# Design review: a helical minibinder against a PIN domain

The starting design is a 67-residue minibinder that lays two helices against a PIN domain-containing protein from the Microgenomates group.

Target sequence: MDRVVLDTDTLIDYSKGYAPWIDTAMQTGSIRPVLPTIVIAEFFASKTLDDPYEIEVADRTFALFDRQDLTEPIAKTLGGLLRHKTYPVGAGTADLIIAATALSLQAPLATRNTAHFRSIPGLAFFPKVLP

Starting binder: MIDLDALTNAELERLLDYSKKMYFTYSVALRQGLLGGRERREARRQKEAHIDAAVAISDVLERNARQ

The binder's first helix covers target residues Pro20, Asp23, Met26 and Gln27 and reaches across to Leu64 and Asp66. Its second helix runs past the target's Arg60 and Leu64. Every structure and binding outcome here is computed, not measured. Each round mutates the incumbent, the best binder so far, and is compared with it.

## 1. K20R

Lys20, on the binder's first helix, packs against target Leu64 and forms a salt bridge with Asp66. The predicted effect of arginine here is strongly positive, and the variant becomes the incumbent.

Arg20 keeps both contacts, adds packing against target Phe65, and hydrogen-bonds to the backbone of Ala63, Leu64 and Phe65. Binder Phe24 also gains contact with Phe65. Arginine's branched tip offers several hydrogen-bond donors, which probably suit the backbone carbonyls where this target helix ends, despite the nearby positive charge of target Arg67.

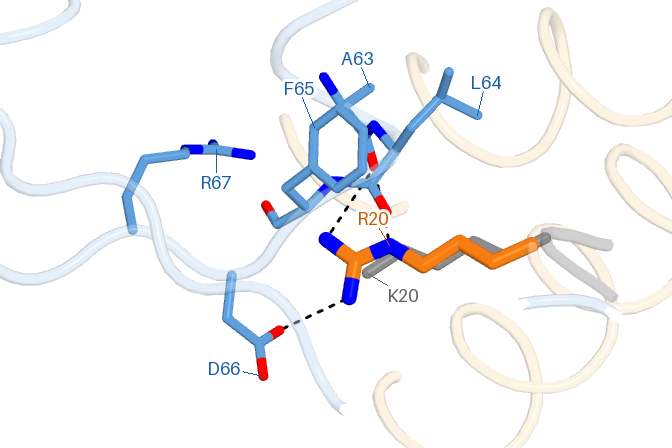
K20R beside target Ala63 to Arg67, with the old side chain gray, the new one orange and target residues blue. In every panel, a dashed line is a polar contact in that particular model; a bond that most other predictions lack is treated as absent in the text.

## 2. R44L

Arg44, on the binder's second helix, has no lasting contact with the target. Predicted binding is essentially unchanged, so the incumbent stays. Leucine makes no steady contact either, suggesting that the position lies outside the interface.

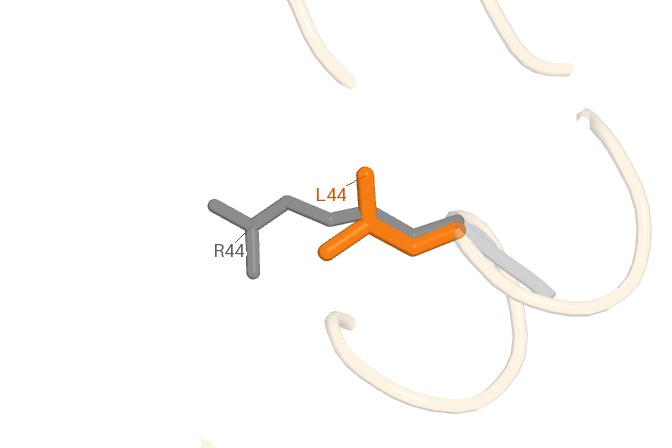
R44L, with no target residue near enough to draw.

## 3. R20D, R31W, E62Q

Binder Arg20 holds the target backbone and Asp66, Arg31 meets Pro20, Asp23 and Thr24, and Glu62 pairs with Arg67. These mutations are expected to hurt badly, and no reliable complex emerges. Three salt-bridge partners disappear together, and aspartate would face the like charge of target Asp66, but the blame cannot be divided.

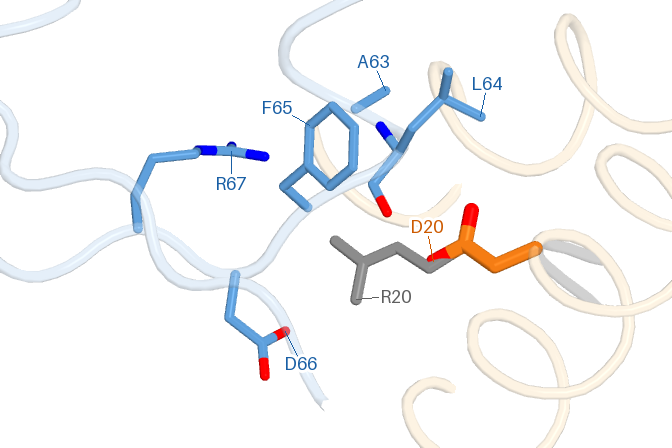
R20D overlaid on the earlier pose, near target Ala63 to Arg67.

## 4. K21H, R31N, D52N

Binder Lys21 hydrogen-bonds to the backbone of target Gln27, while Arg31 and Asp52 form salt bridges with Asp23 and Arg60 respectively. The predicted effect is neutral, and the incumbent holds.

His21 keeps the backbone bond, and the asparagines hydrogen-bond to the same targets as the lost salt bridges. Position 31 gives up Pro20 and Thr24, and binder Arg20 now lies near target Arg32. Neutral polar groups appear sufficient at these positions, at least in combination.

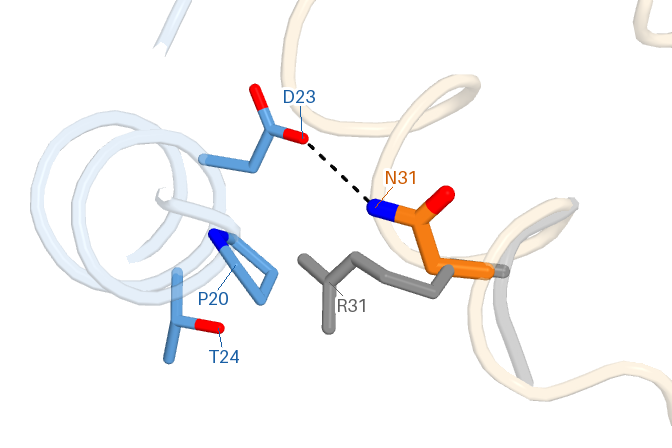
R31N with target Pro20, Asp23 and Thr24.

## 5. R20W, I51L, S58W

Alongside Arg20 and its backbone bonds, this round replaces binder Ile51, which rests on target Arg60 and Leu64, and Ser58, which hydrogen-bonds to Arg67. The predicted effect is strongly negative, with no dependable docking. Tryptophan cannot reproduce arginine's polar network, though the other mutations may contribute.

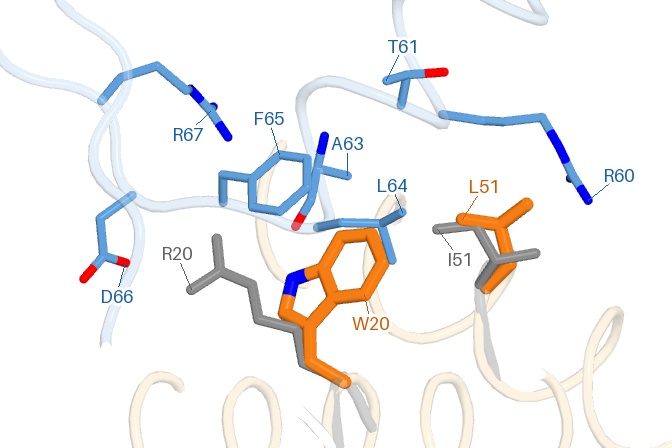
R20W and I51L overlaid on the earlier pose, near target Arg60, Leu64 and Asp66.

## 6. R20Q, Y23M, R31Y

The binder's Arg20 and Tyr23 both touch target Leu64, and its Arg31 pairs with Asp23. Binding is expected to suffer severely, and the placement becomes uncertain. Glutamine can donate hydrogen bonds but lacks arginine's reach and charge, one possible cause among the three changes.

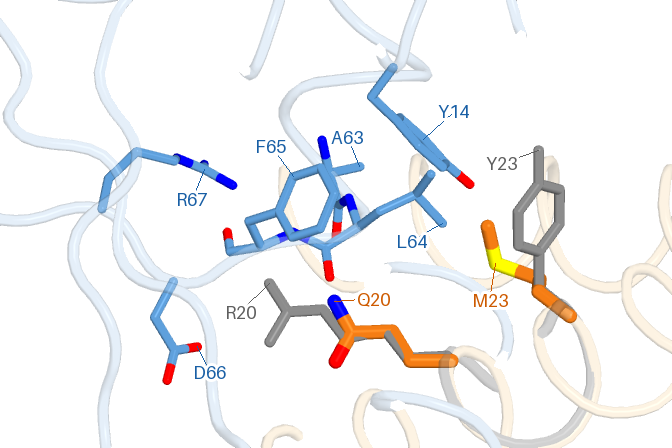
R20Q and Y23M overlaid on the earlier pose, near target Tyr14, Leu64 and Asp66.

## 7. V55A, S58V, E62D

On the binder's second helix, Val55 packs against target Arg60 and Ala63, while Ser58 and Glu62 both engage Arg67. The set is expected to help, and all three mutations enter the incumbent.

Ala55 retains Arg60, Val58 takes over the packing on Ala63, and Asp62 keeps the Arg67 salt bridge. Binder Arg20 no longer sits close to Arg67, and Arg31 bonds to the target's Gly17 backbone. A better nonpolar fit and less charge repulsion are plausible reasons, but no mutation is isolated.

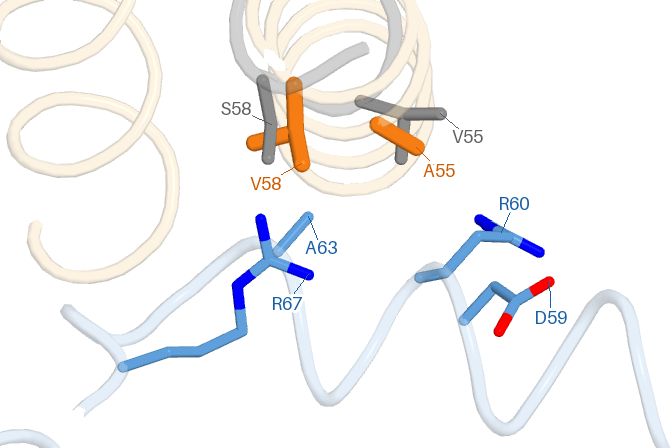
V55A and S58V with target Asp59, Arg60, Ala63 and Arg67.

## 8. R20W, E48Y, I51L

Binder Arg20 grips the target's helix end, Glu48 pairs with Arg60, and Ile51 lies against Arg60 and Leu64. The predicted effect is sharply negative, leaving no credible complex. R20W and I51L also appear in round 5, which casts suspicion on that pair without separating them or clearing E48Y.

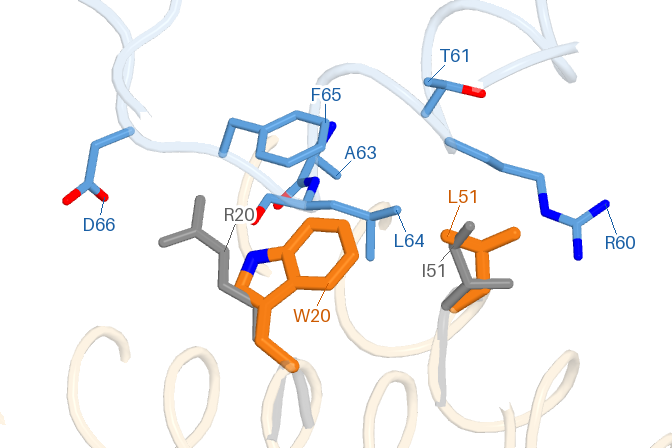
R20W and I51L overlaid on the earlier pose, near target Arg60, Leu64 and Phe65.

## 9. R20K, A55P, V58A

Binder Arg20 pairs with target Asp66, while Ala55 and Val58 cover Arg60 and Ala63. This combination is expected to hurt greatly, and it docks unreliably. Lysine supports a complex in the starting design, so undoing round 1 may be only part of the cause. Proline probably distorts the second helix, and alanine offers less packing surface than valine.

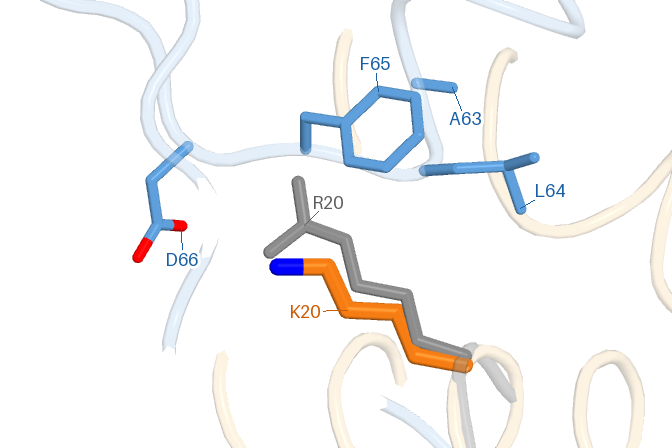
R20K overlaid on the earlier pose, near target Ala63 to Asp66.

## 10. R20H

Only binder Arg20 changes, with its three backbone partners and its bridge to target Asp66. The predicted effect is strongly negative: this one mutation leaves the binding mode unresolved. Histidine is shorter and mostly uncharged, so it probably cannot span the site as arginine, or less effectively lysine, does.

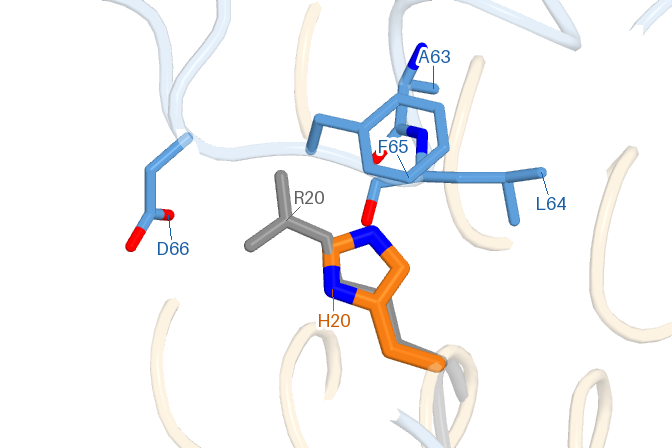
R20H overlaid on the earlier pose, near target Ala63 to Asp66.

## 11. K21R, Y23R, R31N

Binder Lys21 bonds to target Gln27, Tyr23 rests on Leu64, and Arg31 touches Gly17, Pro20 and Asp23. A large loss of binding is expected, with no trustworthy arrangement of the chains. R31N is tolerated in round 4 and K21R is conservative, so the likeliest cause is Y23R, which puts a charge against a nonpolar leucine.

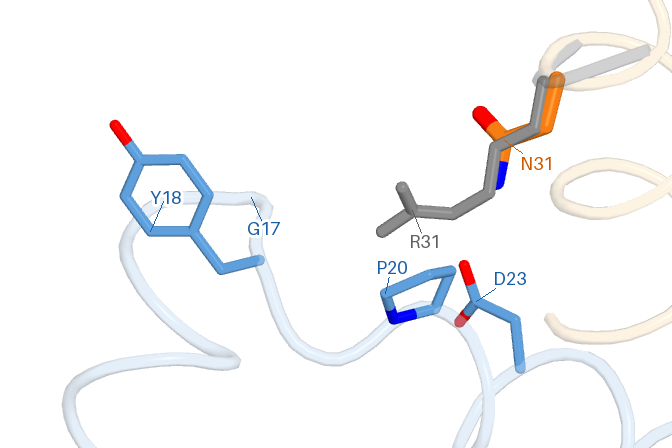
R31N overlaid on the earlier pose, near target Gly17, Tyr18, Pro20 and Asp23.

## 12. R20I, T25V, V28P

Besides Arg20 at the target's helix end, this round changes binder Thr25, which grazes Gln27, and Val28, which packs against Asp23 and Gln27. The mutations are expected to hurt heavily, and no convincing complex forms. Isoleucine's side chain cannot hydrogen-bond, and proline may bend the first helix; either could suffice.

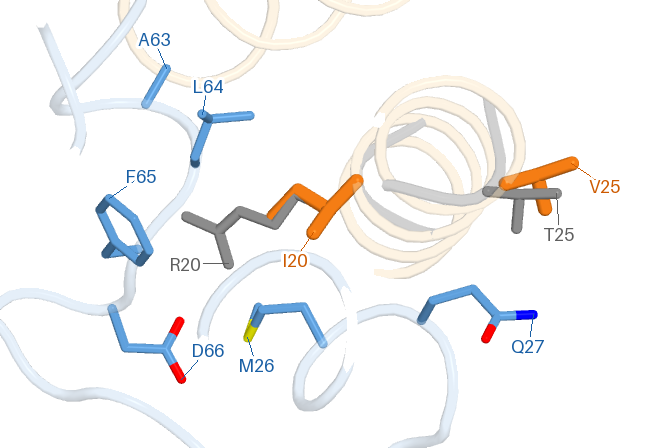
R20I and T25V overlaid on the earlier pose, near target Gln27, Leu64 and Asp66.

## 13. I51D

Binder Ile51 packs against target Arg60 and Leu64. For aspartate, the predicted effect is strongly negative, and the docking loses its certainty. Although an acid might pair with Arg60, this position apparently needs a nonpolar side chain to cover Leu64 and the arginine's hydrocarbon stem.

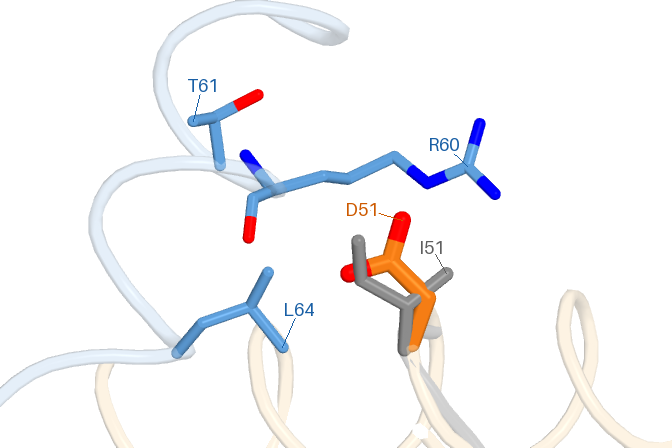
I51D overlaid on the earlier pose, near target Arg60, Thr61 and Leu64.

## 14. R20Y, F24R, E48D

Binder Phe24 spans target Asp23, Met26, Gln27, Leu64 and Phe65, while Arg20 and Glu48 pair with Asp66 and Arg60. The expected harm is large, with no well-defined complex. Losing Arg20 could explain it, as could putting a charge into Phe24's largely nonpolar seat.

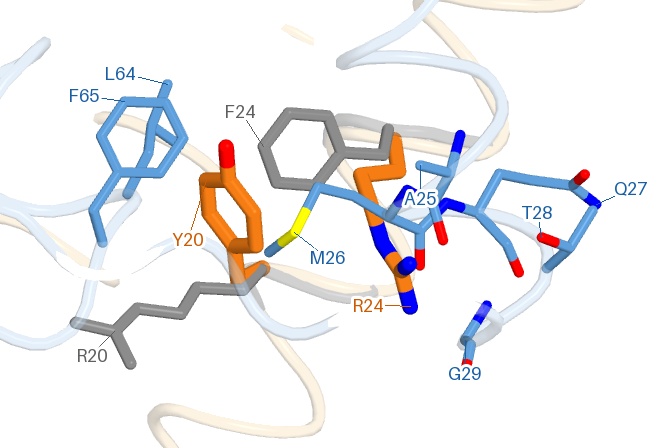
R20Y and F24R overlaid on the earlier pose, near target Met26, Gln27, Leu64 and Phe65.

## 15. D17E, D59R, R66A

None of these three binder residues touches the target consistently. The predicted effect is positive, and the incumbent takes all three mutations.

Glu17, on the first helix, forms a salt bridge with target Arg32, although it also approaches the negative Asp66. Binder Arg59 and Ala66 make no lasting contact. Glutamate's extra reach is the most visible explanation, but indirect effects of the other two remain possible.

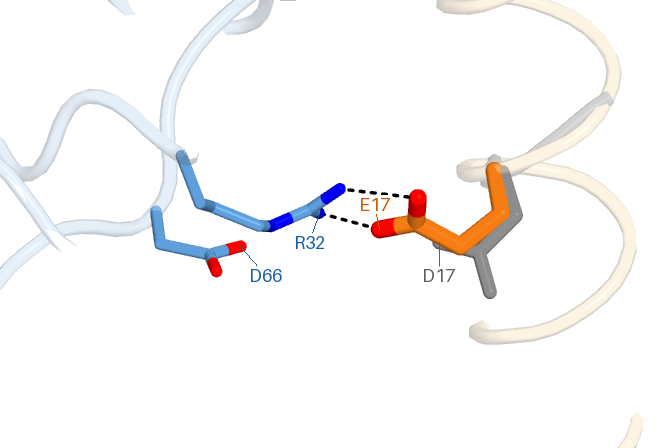
D17E with target Arg32 and Asp66.

## 16. Y23F, A54V, D62E

Binder Tyr23 packs against target Leu64, Ala54 brushes Ala63, and Asp62 pairs with Arg67. These mutations are expected to hurt, and the incumbent remains.

Phe23 and Glu62 keep their partners, and Val54 packs against Ala63 and Leu64. However, binder Lys21 loses its packing on Gln27, Phe24 loses Phe65, and Arg20 is again near target Arg67. Added bulk may shift the binder, so that a local gain costs contacts elsewhere.

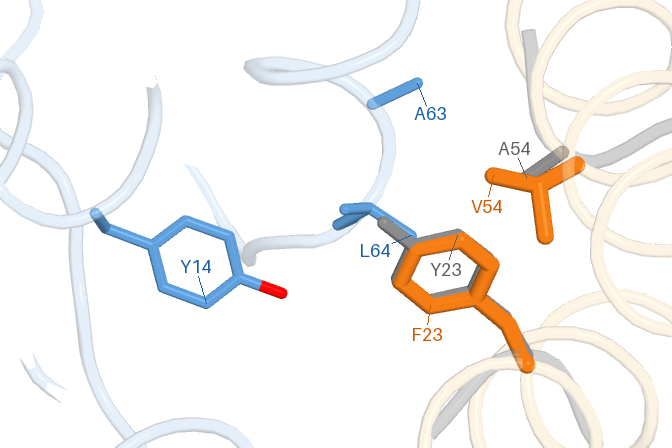
Y23F and A54V with target Tyr14, Ala63 and Leu64.

## What the predictions favor

The best design comes from round 15 and carries D17E, K20R, V55A, S58V, D59R, E62D and R66A. Its modelled interface is confident, and its predicted binding is far better than at the start.

Final binder: MIDLDALTNAELERLLEYSRKMYFTYSVALRQGLLGGRERREARRQKEAHIDAAAAIVRVLDRNAAQ

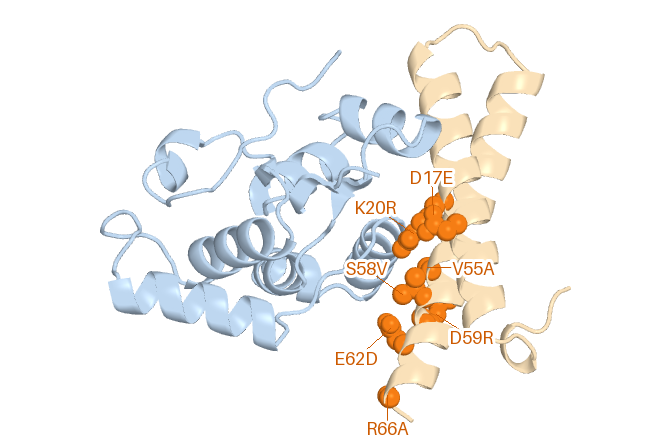
The final complex, with the target pale blue, the binder pale orange and side chains that differ from the start as orange spheres.

The predictions favor arginine at binder position 20, bonding to the target's Ala63 to Phe65 backbone and to Asp66. Around target Leu64 they favor nonpolar cover from binder Tyr23, Phe24 and Ile51, with the strongest evidence for Ile51. Ala55 and Val58 continue that packing over target Arg60 and Ala63.

At the edges, the favored binder presents acids at 17, 48 and 62 to target Arg32, Arg60 and Arg67. Its positions 21, 31 and 52 appear to accept charged or neutral hydrogen-bonding groups. The predictions argue against replacing Arg20 or putting charge against Leu64 and, more tentatively, against prolines in the helices or extra bulk at binder position 54.